The target was the 14 kDa phosphohistidine phosphatase: MAEADLAQIPDVDIDPDGVFKYVLIRVHSARDSNPDGQDCPSKEIVRGYKWAEYHADIYDKVSEEIQKKGFDCECLGGGRISHQSQEKKIHVYGYSMGFGRAQHSVSTEKIKAHYPNYEVTWADDGY

The starting design was a minibinder of 81 residues: GELPPREAAKVIRNLRRYFARTIPKRDERLRRRALRRLRRGRARGQPVDAVVVALARILGRPESEIRVLAEAALRDEAPPQ

Backbone model:
């Protein structure tokens, strides 16, 4: 039931080529009726765009769109994506000063599902 | 130089997010005071230097340390260790 609502939000939306900032976002159904909300369905989504100068630019825009659809969300951190579309390679790395480092392994699993014939790798460099 | 007002607002936004996640829960009064000052500085379009001075006083830390964090916020990079 609630899964159909979350399915309208794509798991991954990233620019088709280049090096750009990305954020990992947890999306969940808006549940204010009960204090715990522990049973709210949720998922993580990946968003990365060349137009973004700051990680917060991505999160501010995406979170506004998600909230208009009736969901709540939170940023789980950020980094960078190198998308080499001709080589079918994606590399996930880096850090956001404001949001901290995303768990890049989670982002990579999402990206692999969306790009199944790509080599998708990640690094946790401490930045 | 002074940053343009839009860039200053983005630096202040990044500093606010940084302190929201890095000031420990046990220091909640300090955290609230710092975040309130950052929210006000952004809303009023204050220059980054004014916010740095105010944060240094609130946090009890040297202005030079807060300026290092502001520079990391400008570049959206991890602050130096």
């Amino acid at each position: 039931m609630a899964e159909a609502d979350l399915a309208q939000i794509p798991d991954v939306d990233i620019d088709p080529d280049g090096v750009f900032k990305y954020v990992l976002i947890r999306v969940h159904s808006a549940r204010d009726s009960n204090p715990d909300g522990q049973d709210c369905p949720s998922k993580e989504i990946v968003r990365g765009y060349k137009w973004a100068e700051y990680h917060a630019d991505i999160y501010d825009k995406v979170s506004e769109e998600i909230q208009k659809k009736g969901f709540d969300c939170e940023c789980l951190g950020g980094g960078r994506i190198s998308h080499q579309s001709q080589e079918k390679k994606i590399h996930v790395y880096g850090y956001s000063m404001g949001f901290g480092r995303a768990q890049h392994s989670v982002s990579t699993e999402k990206i692999k599902a969306h790009y199944p014939n790509y080599e998708v790798t990640w690094a946790d460099d401490g930045y | 130089g002074e940053l343009p007002p839009r860039e200053a607002a983005k630096v202040i936004r990044n500093l606010r997010r940084y302190f929201a996640r890095t000031i420990p829960k046990r220091d909640e009064r300090l955290r609230r005071r710092a975040l309130r000052r950052l929210r006000r500085g952004r809303a009023r379009g204050q220059p980054v230097d004014a916010v740095v001075v105010a944060l240094a006083r609130i946090l009890g830390r040297p202005e030079s340390e807060i300026r290092v964090l502001a520079e990391a916020a400008l570049r959206d990079e991890a602050p130096p260790q």

The site centered on two stretches of the target. One, from E53 to D60, mixed acidic side chains with Y54, H55 and A56. The other was a loop from Y95 to G100, offering M97, F99 and exposed backbone. Binder helix 1 spanned both, while L69, A72 and A73 of helix 4 gathered around target M97, and the following loop reached target K21, H55 and Y95. All structures here were modeled, and every effect on binding is a prediction rather than a measurement.

Each mutant was made by editing the incumbent, the best binder so far. The first was V11I+A78S. In helix 1, V11 had grazed target Y54, and in the terminal loop A78 had rested on target Y95. After these edits, the binder was predicted to hold the target far more loosely than the incumbent did. No reliable pose emerged. A polar serine may have suited the aromatic ring less well, but the two edits could not be judged separately.

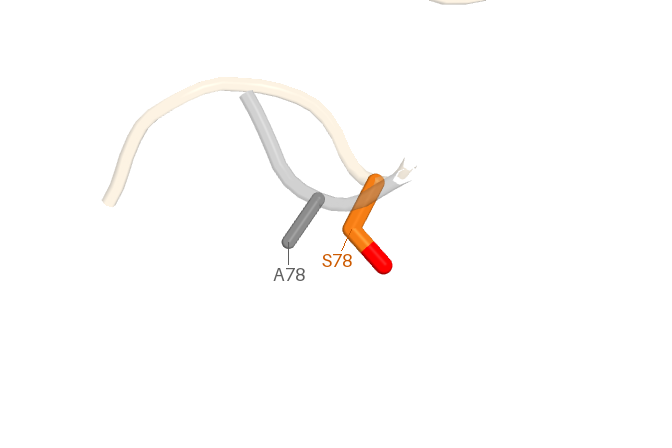
A78S is shown with the old binder overlaid on the new pose, the old side chain gray and the new orange; target residues, otherwise blue, are too distant to appear. These views use one predicted model apiece and draw its polar contacts as dashes; the text follows the consensus of the predictions, so the two can differ.

N14R+R21K altered helix 1. N14 had brushed target Y54, M97 and G98, while R21 had hydrogen-bonded to target Y95 and the backbone of M97 and G98. With both edits in place, modeled binding was far weaker than for the incumbent. The binder could not be placed with confidence. Lysine keeps arginine's charge but lacks its branched array of hydrogen-bond donors, a plausible cost, although crowding at position 14 was also possible.

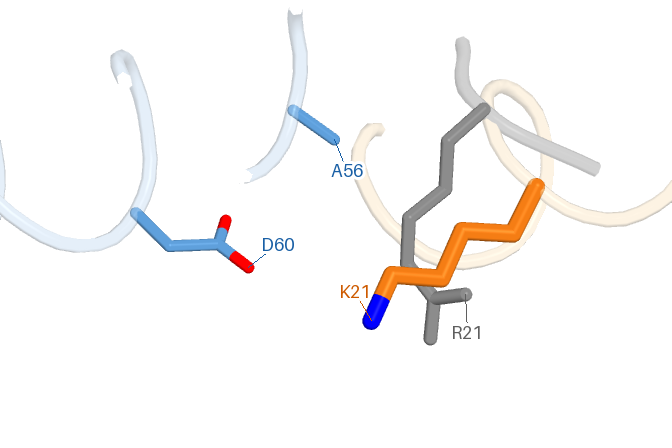
R21K is shown in overlay, with target A56 and D60.

T22V+A50S changed residues in helices 1 and 3, neither in steady contact with the target. For this mutant, the predicted strength of binding shrank greatly. There was no dependable pose, and the contacts offered no explanation.

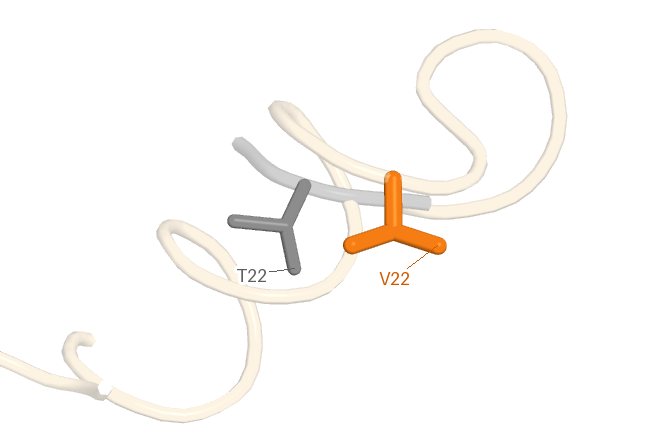
T22V is shown in overlay, with no target residue close enough to draw.

E2P put proline in the binder's opening loop, where E2 had made no lasting contact. After this edit, the binder was expected to grip far more loosely than the incumbent. Its placement became uncertain, again for no reason evident at the interface.

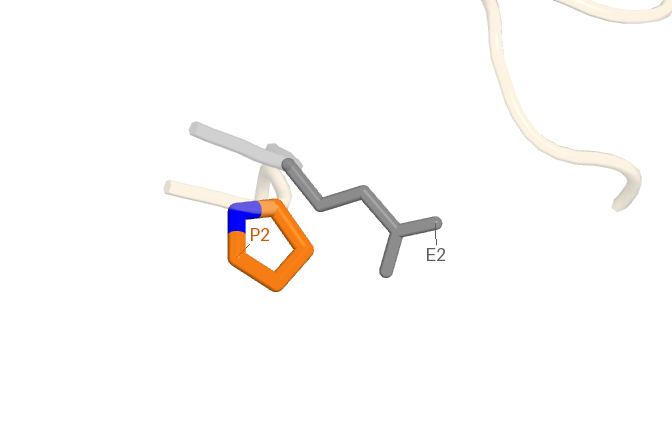
E2P is shown in overlay, with no target residue in range.

In L74G+A78W, the helix 4 leucine had hydrogen-bonded through its backbone to target Y54, and the alanine had lain against target Y95. With this pair in place, computed binding was far weaker. No convincing complex formed in the model. Glycine could have loosened the helix, or tryptophan could have been too bulky for the alanine's place.

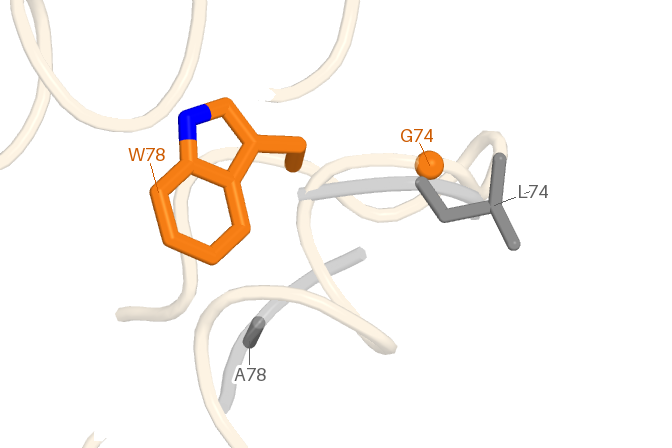
L74G+A78W is shown in overlay, with no target residue nearby.

R13Y+N14L returned to helix 1. R13 had touched target A56 and formed salt bridges with D57 and D60, whereas N14 had made only glancing contacts. For this mutant, predicted binding strength fell sharply. Y13 still met target A56 and L14 settled against target Y54, but the bridges from position 13 vanished, as did one from binder R17 to target D60. The added packing apparently did not repay the lost polar interactions.

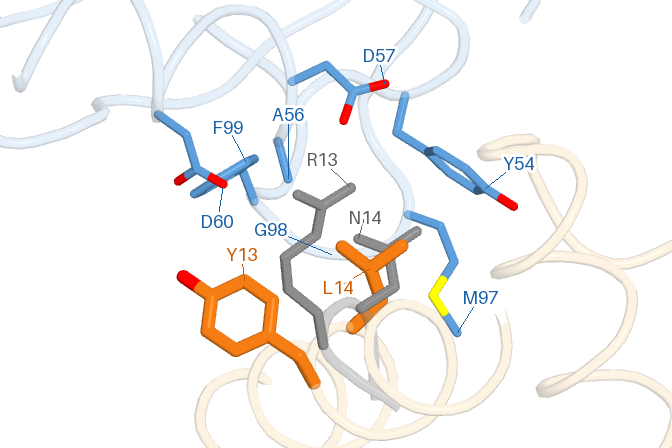
R13Y+N14L is shown with target Y54, A56, D57, D60 and M97 to F99.

R13N+R17M replaced both arginines that had paired with target D60, of which R17 had also leaned on target G98 and F99. After these edits, the binder was predicted to hold on more tightly, and it displaced the starting design as incumbent. N13 only skimmed target A56, M17 kept the packing on G98 and F99, and binder E77 gained a salt bridge to target R80. The arginine bridges were thus dispensable. Methionine may have supplied the useful nonpolar reach of R17 without a charge to desolvate, though neither edit was tested alone.

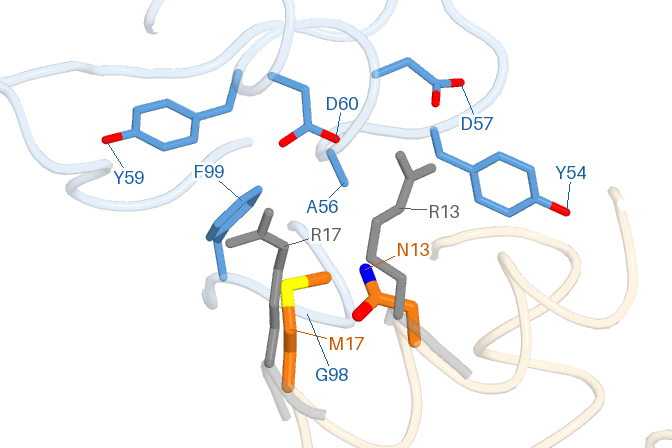
R13N+R17M is shown with target Y54, A56, D57, Y59, D60, G98 and F99.

L74R+E77D came next. L74 had made its backbone hydrogen bond to target Y54, and loop residue E77 had touched target Y127 besides pairing with R80. With these edits in place, modeled binding was stronger, and both were carried forward. D77 kept the salt bridge but left Y127, R74 only grazed Y54, and binder N14 lost its packing against target M97. These thinner contacts did not account for the gain.

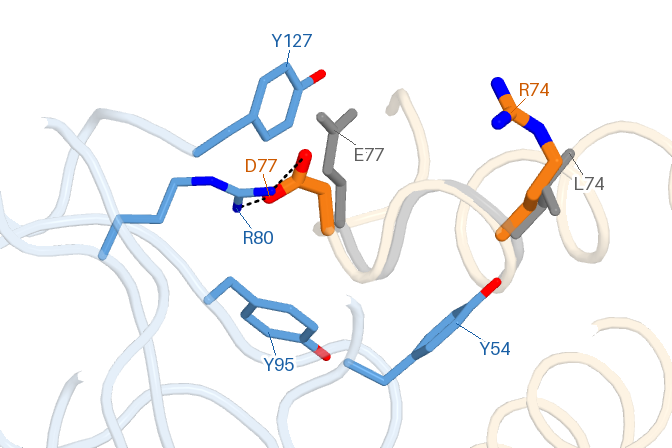
L74R+E77D is shown with target Y54, R80, Y95 and Y127.

M17Y+A78L enlarged two side chains. M17 had lain on target G98 and F99, and A78 on target Y95 and Y127. For this mutant, the expected strength of binding dropped steeply. No trustworthy pose was found. Either larger residue might have crowded the interface, and this mutant alone could not show which.

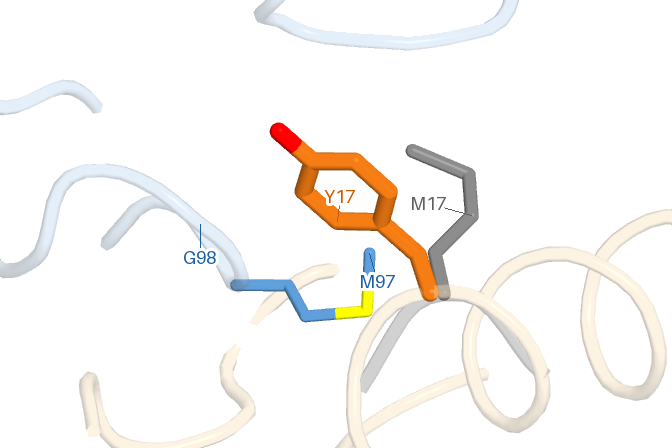
M17Y is shown in overlay, with target M97 and G98.

R21H+D76I changed two well-connected residues. R21 had hydrogen-bonded to the target's Y95 loop, while D76 had packed among target K21, Y54 and H55 and hydrogen-bonded to H55 and the backbone of H55 and M97. After these edits, the modeled hold was far looser than the incumbent's. The binder had no well-defined position. Histidine lacks arginine's reach and an isoleucine side chain cannot hydrogen-bond, so either network may have failed.

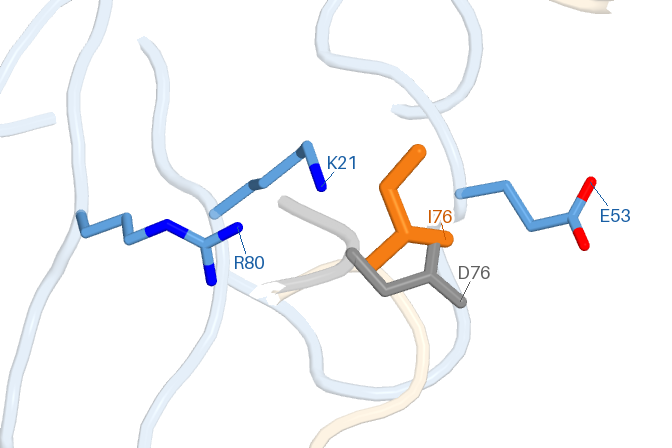
D76I is shown in overlay, with target K21, E53 and R80.

M17Y was then made alone, replacing the methionine on target G98 and F99. With tyrosine in place, predicted binding was stronger, and this mutant became the incumbent. Y17 retained those contacts, added target A56, Y59 and D60, and hydrogen-bonded to D60. Binder N13 also gained a hydrogen bond to D60, and binder N14 and Y18 to the G98 backbone, although D76, A78 and P79 in the binder's loop lost some contacts. The ring probably helped by spanning both stretches of the site, with its hydroxyl serving the acid. By inference, A78L had spoiled the earlier pairing.

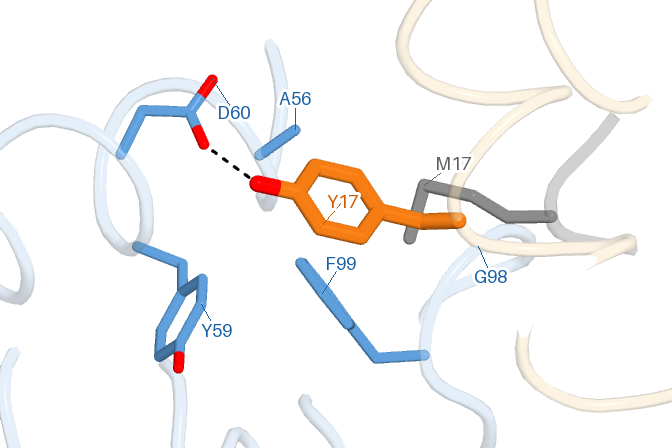
M17Y is shown with target A56, Y59, D60, G98 and F99.

R75P+D77E lay where helix 4 ran into the loop. R75 had lightly touched target K21, and D77 by now only brushed target Y95. For this mutant, computed binding strength shrank greatly. No pose was reliable. Proline, which has no backbone amide hydrogen, may have distorted the helix end beside binder D76.

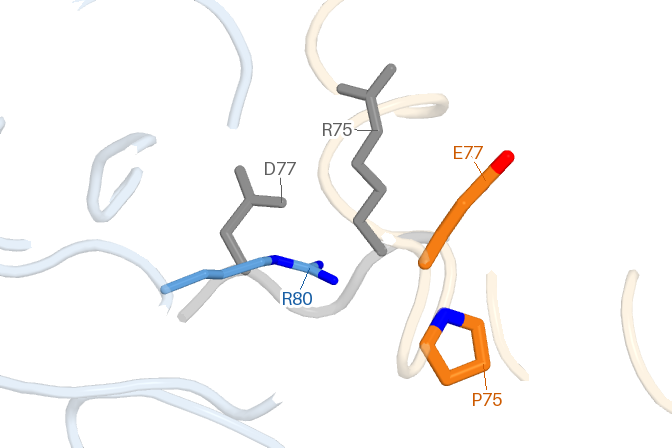
R75P+D77E is shown in overlay, with target R80.

D77L exchanged that same aspartate near target Y95 for a nonpolar residue of similar shape. After this edit, the binder was predicted to hold on more loosely than the incumbent. L77 scarcely reached target R80, and binder P79 came off target Y95, although binder K10 gained a salt bridge to target E53. An acid may have been better suited to the neighborhood of the target's arginine.

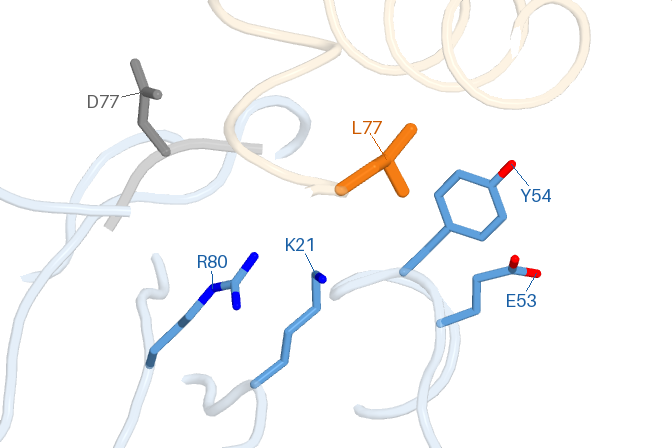
D77L is shown in overlay, with target K21, E53, Y54 and R80.

D77E kept the charge beside target Y95 but lengthened the side chain. With glutamate in place, expected binding was weaker. E77 grazed target Y95 and M97, binder D76 regained its bond to the M97 backbone, and binder A78 returned to Y95, so the contacts did not explain the decline. The result suggested that the shorter acid was preferred, and that R75P had deepened the earlier loss.

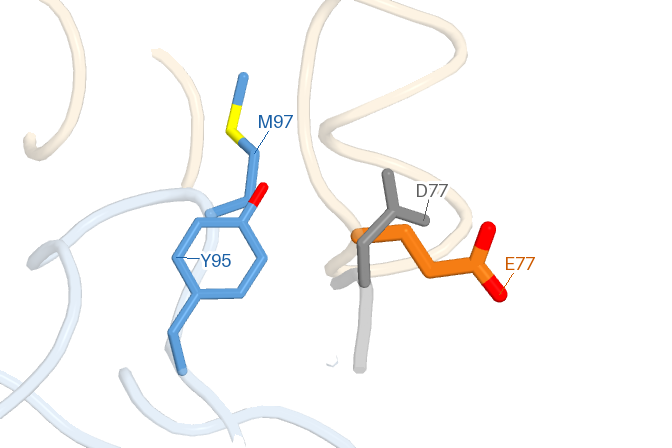
D77E is shown with target Y95 and M97.

In K10V+P80F, the helix 1 lysine had packed against target Y54 and D57 and formed a salt bridge with D57, while the loop proline had no steady partner. For this mutant, predicted binding strength fell far below the incumbent's. V10 kept only Y54, and F80 found no lasting contact. Binder N14 lost its bond to target G98 and P79 left target Y95, though R21 picked up target G100. Loss of the lysine's charge and reach was a likely cause, but P80F could not be excluded.

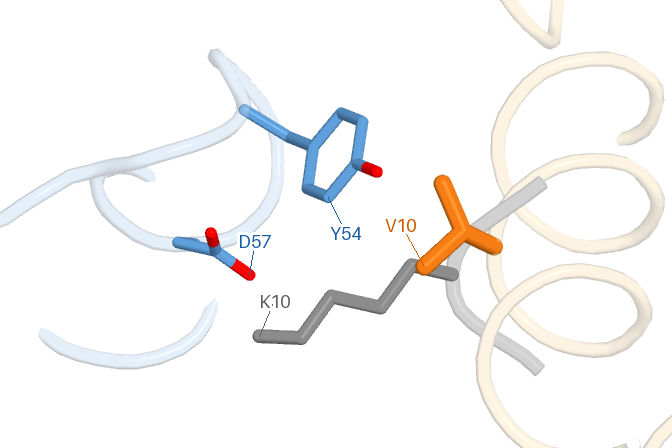
K10V is shown with target Y54 and D57.

K10E+R21L reversed the charge facing target D57 and removed the arginine bonded to the backbone of target M97 and G98. After these edits, the binder was predicted to hold on far more loosely. The model gave no credible placement. Repulsion between acids, lost hydrogen bonds, or both could have been responsible.

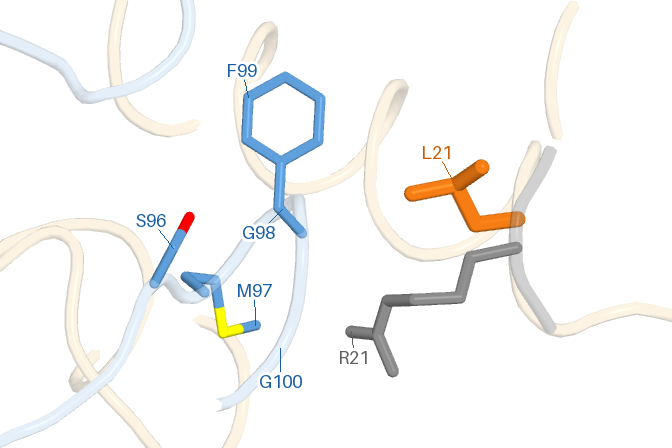
R21L is shown with target S96 to G100.

The best design therefore carried R13N+R17Y+L74R+E77D. Its interface was modeled with confidence, and it was predicted to bind far better than the start: GELPPREAAKVINNLRYYFARTIPKRDERLRRRALRRLRRGRARGQPVDAVVVALARILGRPESEIRVLAEAARRDDAPPQ

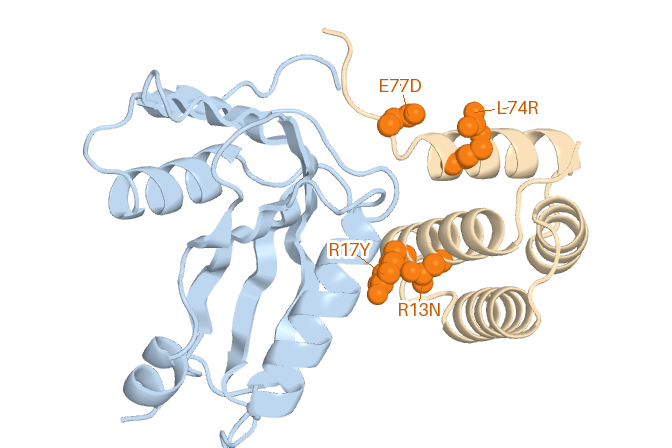
The final complex is shown with the target pale blue, the binder pale orange and side chains that differ from the start as orange spheres.

Overall, the predictions favored a binder whose helix 1 joined the two stretches of the site. The clearest preference was tyrosine at position 17, packed from target A56 and Y59 across to G98 and F99 and hydrogen-bonded to D60. Around it, the favored design had lysine at 10 for target D57, small polar asparagines at 13 and 14, and arginine at 21 for the target loop's backbone. Binder Y18, L69, A72 and A73 gave target M97 a nonpolar surround, though they were never varied. In the binder's terminal loop, the models favored aspartate at 76 for target K21 and H55, aspartate over glutamate or leucine at 77, and a small alanine at 78, with P79 against target Y95 and Y127. They argued against bulk at 78, glycine or proline at the end of helix 4, and replacing K10, R21 or D76, although these cautions rested on paired edits.